Researcher: A tryptophan sits among the charged side chains of this site on a Burkholderiaceae uracil-DNA glycosylase.

The target is: MLYFDPDFLTSLDAEAINRYHSTPSLKTQYRLQTQLGPHPYEGDIDTARVVVLMKNPGFDTTSTLADHRFHQDGWPYASLHPDAPAGMHAYSAPRFRDLIAEFGAQHVSQRLALLQIHPWASEALDNPKRLALPSMRLAVEHARTAIGRGALVLIGRGGWYWRPALGLAKGALFEHPSPRVVYWNRQSVPAQIFDAMRQAMR

The starting 80-residue minibinder is: MSEEELEKLKEKLMEEIEKETGLFPDEAEVIPYEGEIIVKGYFINEVSNILRISIYLLKVKKNGKYELIPQGKIKEKLEF

Co-folded model of the target and the binder:
């Protein structure tokens, strides 16, 4: 079961994407790879107890991105499934290794979501002011709703966007300290943050 | 400098980094060091696992505007 409606998202953003792609001299790195379909989040965004905020799906012309069509019942965070396409699994599983070791991958899949600023793959994320995609509003509402229901919401990437969009002061949400890799293991973040994630997994 | 002031500065500097490199950075750091301010822009391709870092000295002009003086660029392959 897909946890989002790709046809709805495609329809929602179609006009804005057409305008964006018509921008004179649009950098190749910013072109949205709509042929891959949208992927706004991993996980069950409506029920996840931990929500990690990120940018948008990555893209590289020399590799195939995670197939958004990979899906397994009972694995809302599909990339954590051991049979997920290797690139998807190799990206996600190491970042949550210690939670997976303690609780099992499926248990983590059912309680963890990874939420993007917008659902469309690109080599680089353009300034959000130039993108202006309607789906970006839905992403903010997902994050706001998760905060309101008491989920542990953590910033992995893009705090410079997420905080203003959510109307939050610096420090209102934990932001991952590493500008290089966003790992969520015991030694990757302060102990109190990792312990909060563990508690949320129960 | 307060954390709020640093955050506003970072946002402005991300736009300045874009002007210099042609790309909007994924993250930025503003690092006080030995009486100077170092600015780093991070450009991350999570599919290829390649990280590029642009490094600058921050100079505040007499008119109060910021100038980024390039110091170098780093390319790294990220490991899992």
């Amino acid at each position: 079961m897909l946890y989002f409606d790709p046809d709805f998202l495609t329809s929602l953003d179609a006009e804005a994407i057409n305008r964006y792609h018509s921008t004179p001299s649009l950098k190749t790195q910013y072109r949205l790879q709509t042929q891959l379909g949208p992927h706004p989040y991993e996980g069950d965004i409506d029920t996840a107890r931990v929500v990690v905020l990120m940018k948008n799906p990555g893209f590289d012309t020399t590799s195939t991105l995670a197939d958004h069509r990979f899906h397994q019942d009972g694995w809302p965070y599909a990339s954590l499934h051991p049979d997920a396409p290797a690139g998807m699994h190799a990206y996600s599983a190491p970042r949550f290794r210690d939670l997976i070791a303690e609780f099992g991958a499926q248990h983590v899949s059912q309680r963890l979501a990874l939420l993007q600023i917008h659902p469309w793959a690109s080599e680089a994320l353009d300034n959000p002011k130039r993108l202006a995609l309607p789906s970006m509003r839905l992403a903010v509402e997902h994050a706001r709703t998760a905060i309101g229901r008491g989920a542990l919401v953590l910033i992995g990437r893009g705090g410079w966007y997420w905080r203003p969009a959510l109307g939050l002061a610096k420090g209102a949400l934990f932001e991952h300290p590493s500008p290089r890799v966003v790992y969520w293991n015991r030694q990757s973040v302060p102990a109190q943050i990792f312990d909060a994630m563990r508690q949320a997994m129960r | 400098m307060s954390e709020e002031e640093l955050e506003k500065l970072k946002e402005k500097l991300m736009e300045e980094i874009e002007k210099e490199t042609g790309l909007f950075p994924d993250e930025a750091e503003v690092i006080p060091y030995e009486g100077e301010i170092i600015v780093k822009g991070y450009f991350i391709n999570e599919v290829s696992n390649i990280l590029r870092i642009s490094i600058y000295l921050l100079k505040v002009k007499k008119n109060g505007k910021y100038e980024l003086i390039p110091q170098g660029k780093i390319k790294e392959k990220l490991e899992f």

How is each swap judged?

Modeller: Against the template, meaning the best design so far. All structures and outcomes here are computed predictions, not measurements.

Researcher: Tell me whether the binder's E18D variant gains or loses affinity.

Modeller: It gains predicted affinity and becomes the template. In the first helix, D18 keeps the salt bridge to target R130 and adds a hydrogen bond to N127. The shorter side chain may also ease repulsion from target D126.

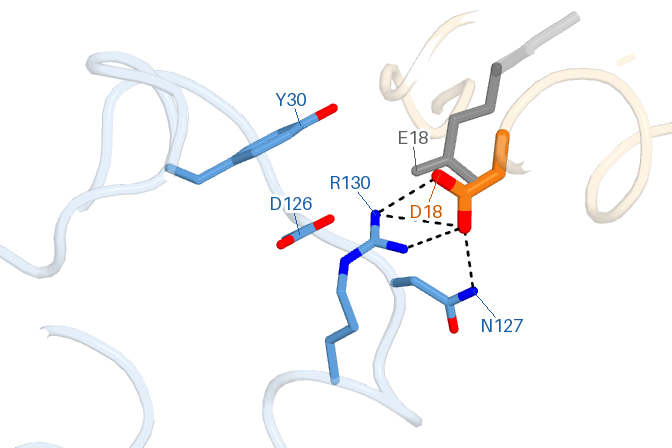
E18D beside target Y30, D126, N127 and R130, with the old side chain gray, the new one orange and target residues blue. Each close-up shows one of several predicted models, with close polar atoms joined by dashes; some don't hold up in repeat predictions, and the text doesn't count them.

Researcher: After E46I, how well does it bind?

Modeller: Probably far less well. This loop residue keeps its backbone hydrogen bond with target E123 but loses a salt bridge to K55 and packing against G58 and E123. A branched hydrophobic group may suit these polar surroundings poorly.

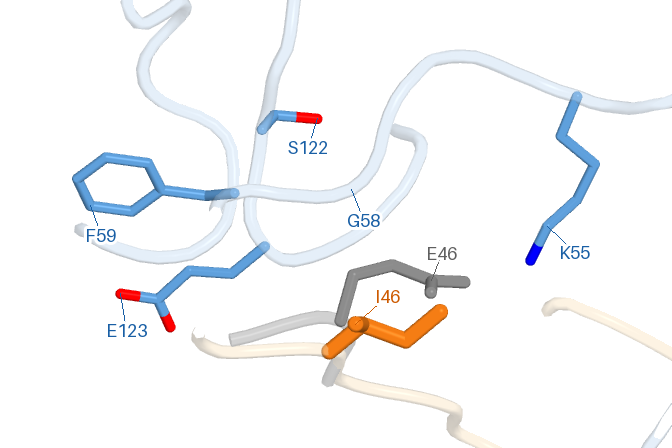
E46I near target K55, G58 and E123.

Researcher: Explain whether F24N/Y42L/N45H/E76Y gains or loses affinity.

Modeller: It is predicted to lose a great deal, and the binder cannot be placed reliably. The old residues touch target W160, P179, E123 and R180, respectively, so the trial disturbs too much to blame one swap.

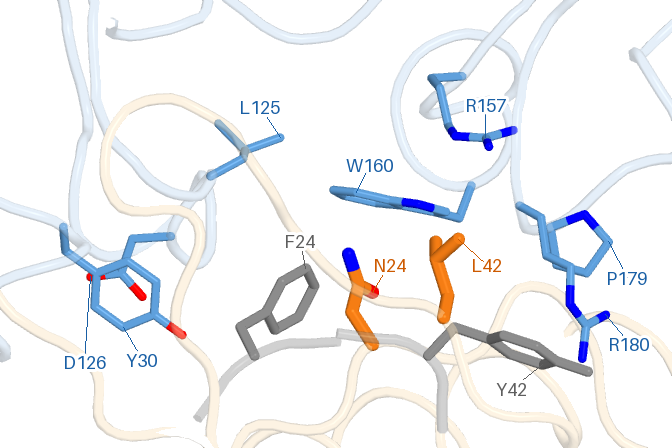
F24N and Y42L laid onto the template's pose, near target Y30, W160 and P179.

Researcher: How does L51V fare?

Modeller: About equally in the prediction, so the template stays. On the third strand, leucine rests against target R180, while the shorter valine only grazes it. That contact seems dispensable.

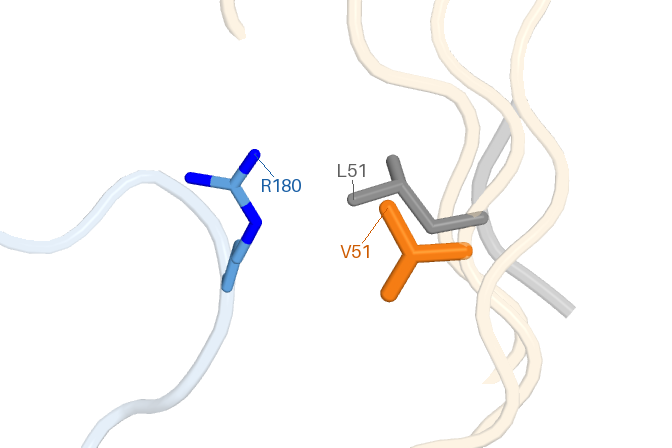
L51V beside target R180.

Researcher: Tell me if M14R/E15A/I44Y/E79F compromises binding.

Modeller: Yes, predicted binding suffers badly. In the helix, A15 gives up a hydrogen bond to target N127 and a salt bridge to K129, while R14 still meets W160 but brings charge to it. Binder Y44 gains a hydrogen bond to target R95, and F79 makes no lasting contact. Their separate effects are unknown.

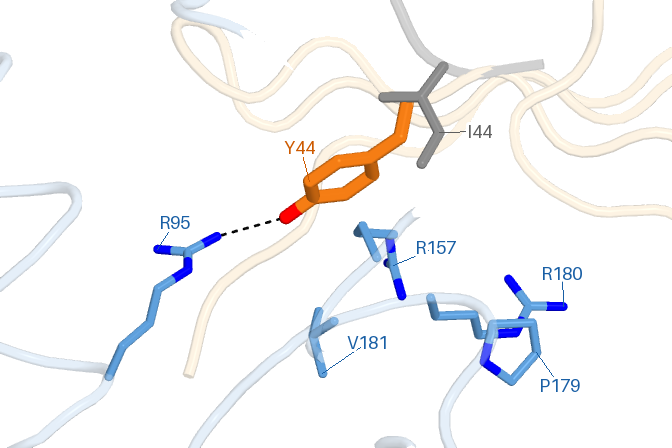
I44Y near target R95, R157 and R180.

Researcher: Does F80I gain or lose affinity?

Modeller: Neither; predicted affinity is about unchanged, and the template keeps F80. Either side chain at the binder's tip only brushes target A90 and Y183.

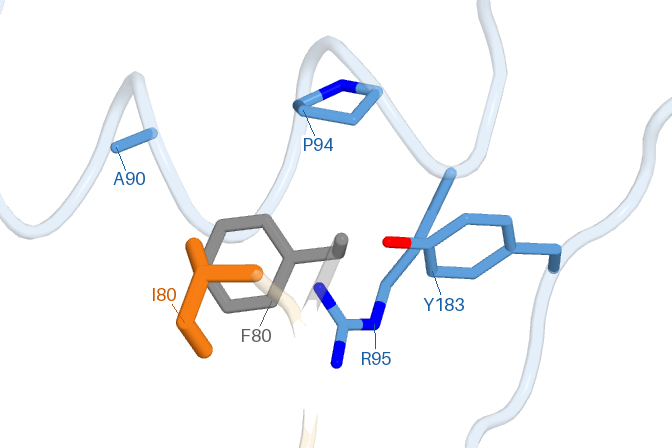
F80I near target A90, R95 and Y183.

Researcher: How well does it bind after E11K/E46Q?

Modeller: Probably less well. Binder K11 loses the salt bridge to target R163. Q46 trades target K55, G58 and E123 for Y91 and R95, and the binder shifts position. Removing acids from a basic surface may hurt, but either swap could be responsible.

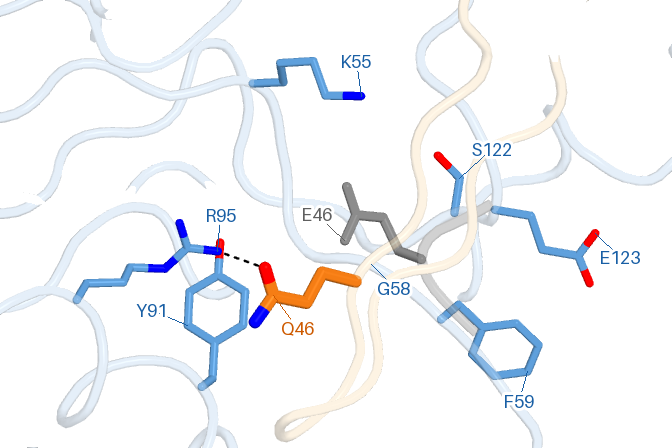
E46Q among target K55, Y91, R95 and E123.

Researcher: Explain what E7Y/D18L/L23F/D26R does to affinity.

Modeller: Predicted affinity falls sharply, with no dependable placement. The swaps remove acids that pair with target bases: E7 with R163 and K170, D18 with R130, and D26 with K55. Lost charge complementarity is plausible, though L23F also alters a residue lying against target K27 and Y30.

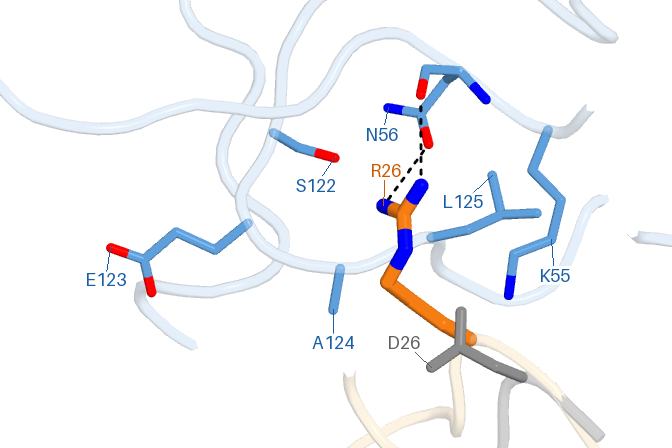
D26R near target K55, E123 and L125.

Researcher: How does E7D/K10R/E11F/E79P fare?

Modeller: It is predicted to fare better and becomes the template. In the helix, F11 exchanges a salt bridge to target R163 for packing against N127, P128, K129 and W160. Binder R10 lies against W160 and pairs with target E175, D7 retains the R163 bridge, and P79 skims target V181. Burying an aromatic ring may help, although no swap is isolated. The gain comes despite losing the bonds from binder D18 to N127 and from binder E46 to K55.

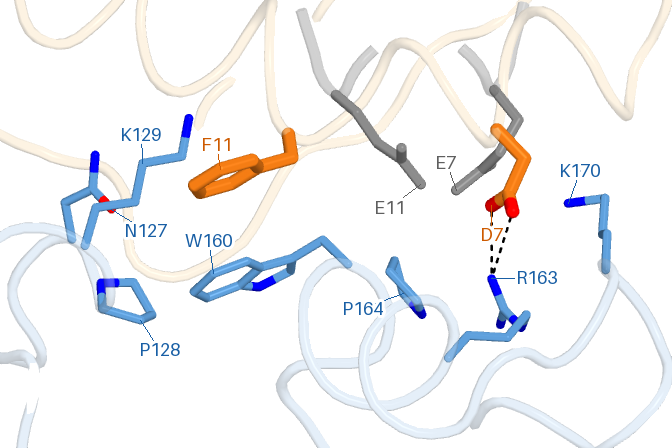
E11F and E7D near target P128, W160, R163 and K170.

Researcher: Does E20Q compromise binding?

Modeller: No, modelled binding is intact, and the template stays. Neither residue at this helix position makes steady contact with the target.

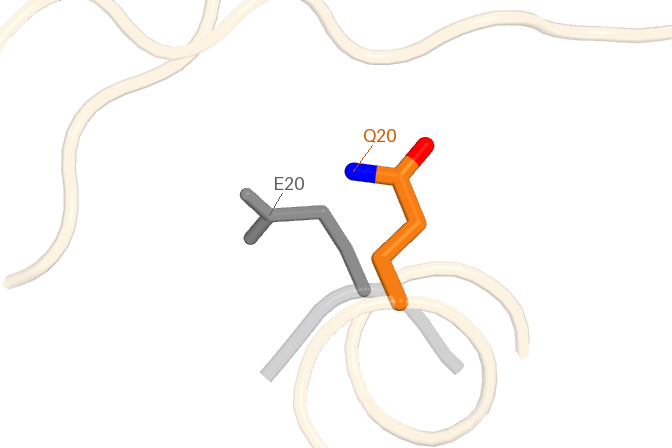
E20Q, with no target residue close enough to draw.

Researcher: Tell me whether F11Y/L51V gains or loses affinity.

Modeller: It gains predicted affinity, and both swaps enter the template. Y11 keeps the ring's packing and adds a hydrogen bond to target N127, while V51 lets go of target R180. Since L51V alone is neutral on an earlier template, tyrosine is the likelier contributor.

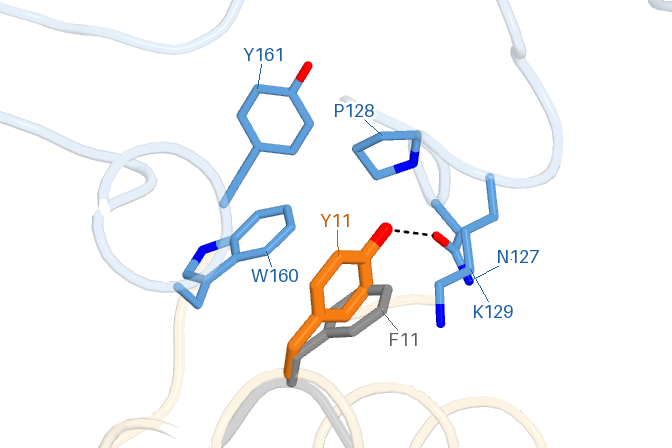
F11Y against target N127, P128, K129 and W160.

Researcher: After F24L, how well does it bind?

Modeller: Probably far less well. This loop residue keeps its backbone hydrogen bond to target Y30 and still touches N127 and W160, but loses D126 and P128. Leucine apparently cannot fill the space that the broad ring occupies.

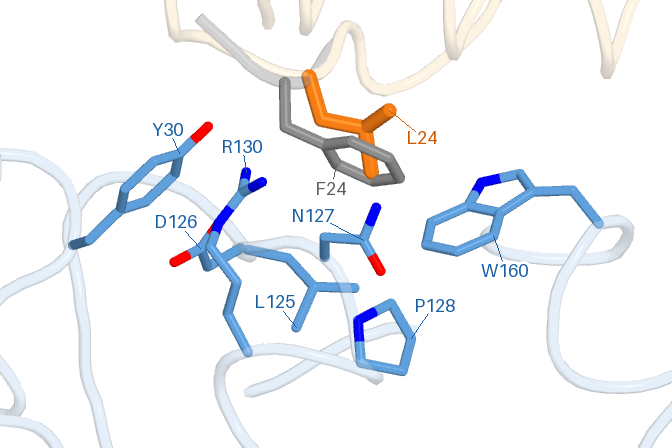
F24L among target Y30, D126, P128 and W160.

Researcher: Explain whether F24I/D26L gains or loses affinity.

Modeller: It loses heavily in the prediction, and no trustworthy pose emerges. The F24 ring goes, along with the first strand's salt bridge from D26 to target K55. The ring's loss could suffice, so the cost of D26L is uncertain.

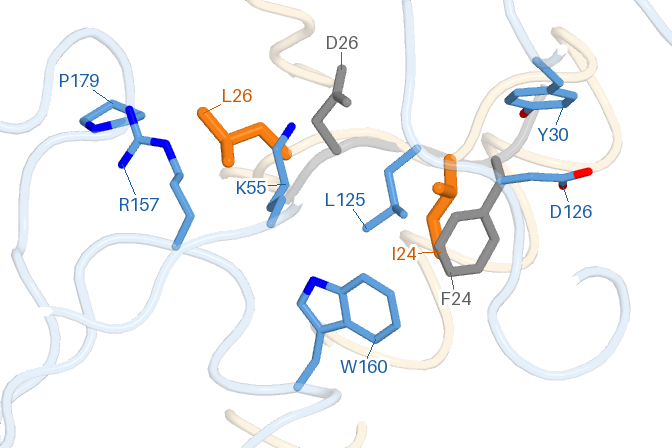
F24I and D26L near target Y30, K55 and W160.

Researcher: How does Y11E/F80R fare against the template?

Modeller: It is expected to fare worse. E11 regains the bridge to target R163 and still touches W160, but leaves N127, P128 and K129. Binder R80 adds a backbone hydrogen bond to target Y183. Those gains may not repay the lost aromatic packing, though the swaps are not separated.

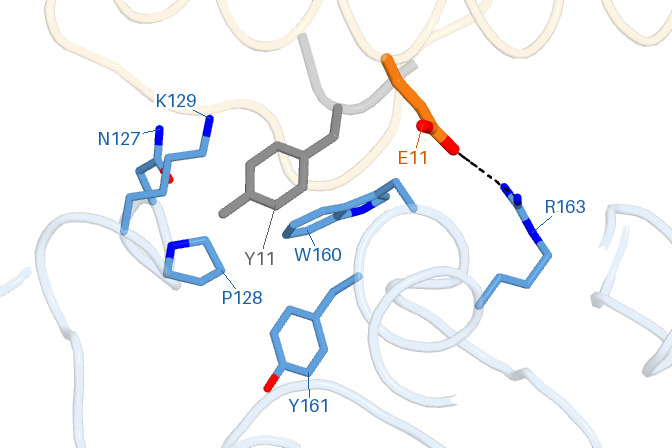
Y11E near target N127, K129, W160 and R163.

Researcher: Tell me if M14W compromises binding.

Modeller: Yes, severely, according to the prediction. Both side chains lie against target W160, so that contact doesn't explain it. Farther along the helix, binder E4 loses target A169 and K170, suggesting that the bulky indole may unsettle the helix's fit.

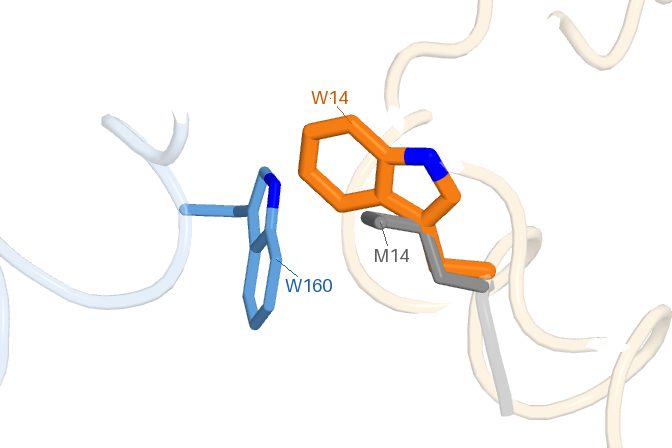
M14W beside target W160.

Researcher: Does L23S gain or lose affinity?

Modeller: Neither; expected affinity is about the same, and the template keeps leucine. The loop trades packing against target K27 and Y30 for a hydrogen bond to K27, which may compensate.

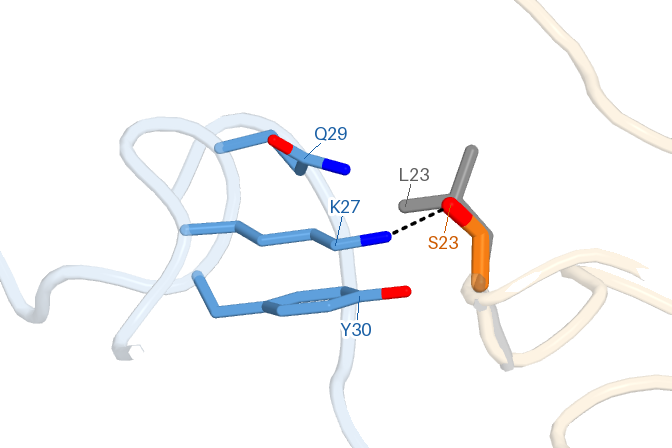
L23S near target K27, Q29 and Y30.

Researcher: After R10K/Y11F/K75E/F80Y, how well does it bind?

Modeller: Probably less well. K10 still meets target W160 but loses the E175 salt bridge, and F11 loses the hydrogen bond to target N127 and packing against P128. Binder positions 75 and 80 make little or no contact either way, so the helix swaps are the likelier causes.

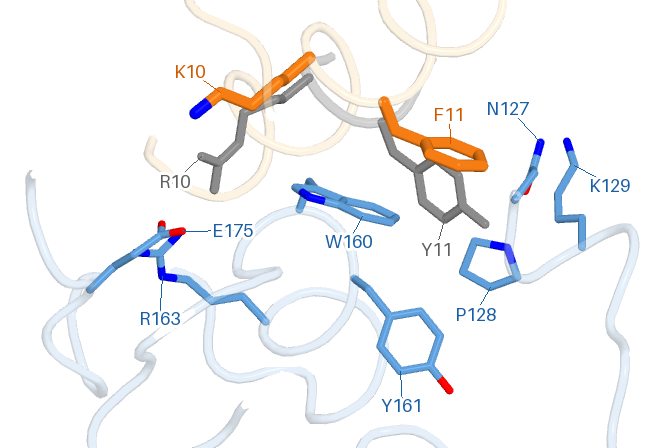
Y11F and R10K near target N127, W160 and E175.

Researcher: Explain what R10L/D18E/F24H/P79L does to affinity.

Modeller: Computed affinity drops steeply. L10 cannot pair with target E175, and H24, like leucine there, loses target D126 and P128. Binder E18 keeps the bridge to target R130, and L79 moves from target V181 to R180. The losses at positions 10 and 24 plausibly matter, but their shares are unknown.

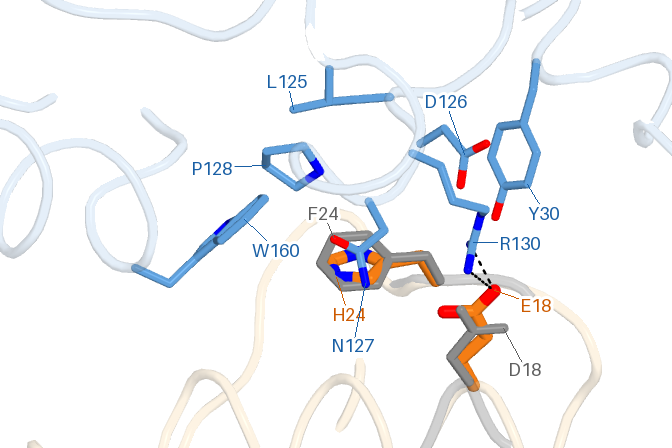
F24H and D18E among target D126, P128, R130 and W160.

Researcher: Which design is best overall?

Modeller: The one carrying E7D/K10R/E11Y/E18D/L51V/E79P. It is predicted to bind far better than the start, with a confidently modelled interface.

Its sequence is: MSEEELDKLRYKLMEEIDKETGLFPDEAEVIPYEGEIIVKGYFINEVSNIVRISIYLLKVKKNGKYELIPQGKIKEKLPF

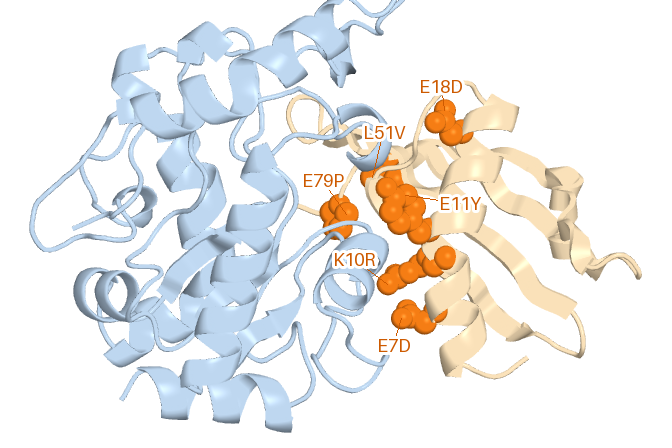
The whole final complex, with the target pale blue, the binder pale orange and side chains that differ from the start as orange spheres.

Researcher: What does this target want from a binder?

Modeller: The predictions favor close packing around target W160 and the neighboring N127, P128 and K129. On the binder, that means phenylalanine at 24, flexible methionine at 14 and an aromatic at 11, preferably tyrosine with its hydrogen bond. Arginine at 10 appears useful for reaching both W160 and E175.

Around that core, the favored design sets acids against target bases: D7 with R163, E15 with K129, D18 with R130, D26 with K55 and E76 with R180. Their individual worth is less certain, because each charge is removed only alongside other swaps. Binder positions 20, 23, 51 and 80 tolerate the single swaps tried.

The predictions argue against shrinking F24, putting tryptophan at 14 or stripping several acids at once. They also disfavor isoleucine in place of E46, although that glutamate has no steady target contact in the final design.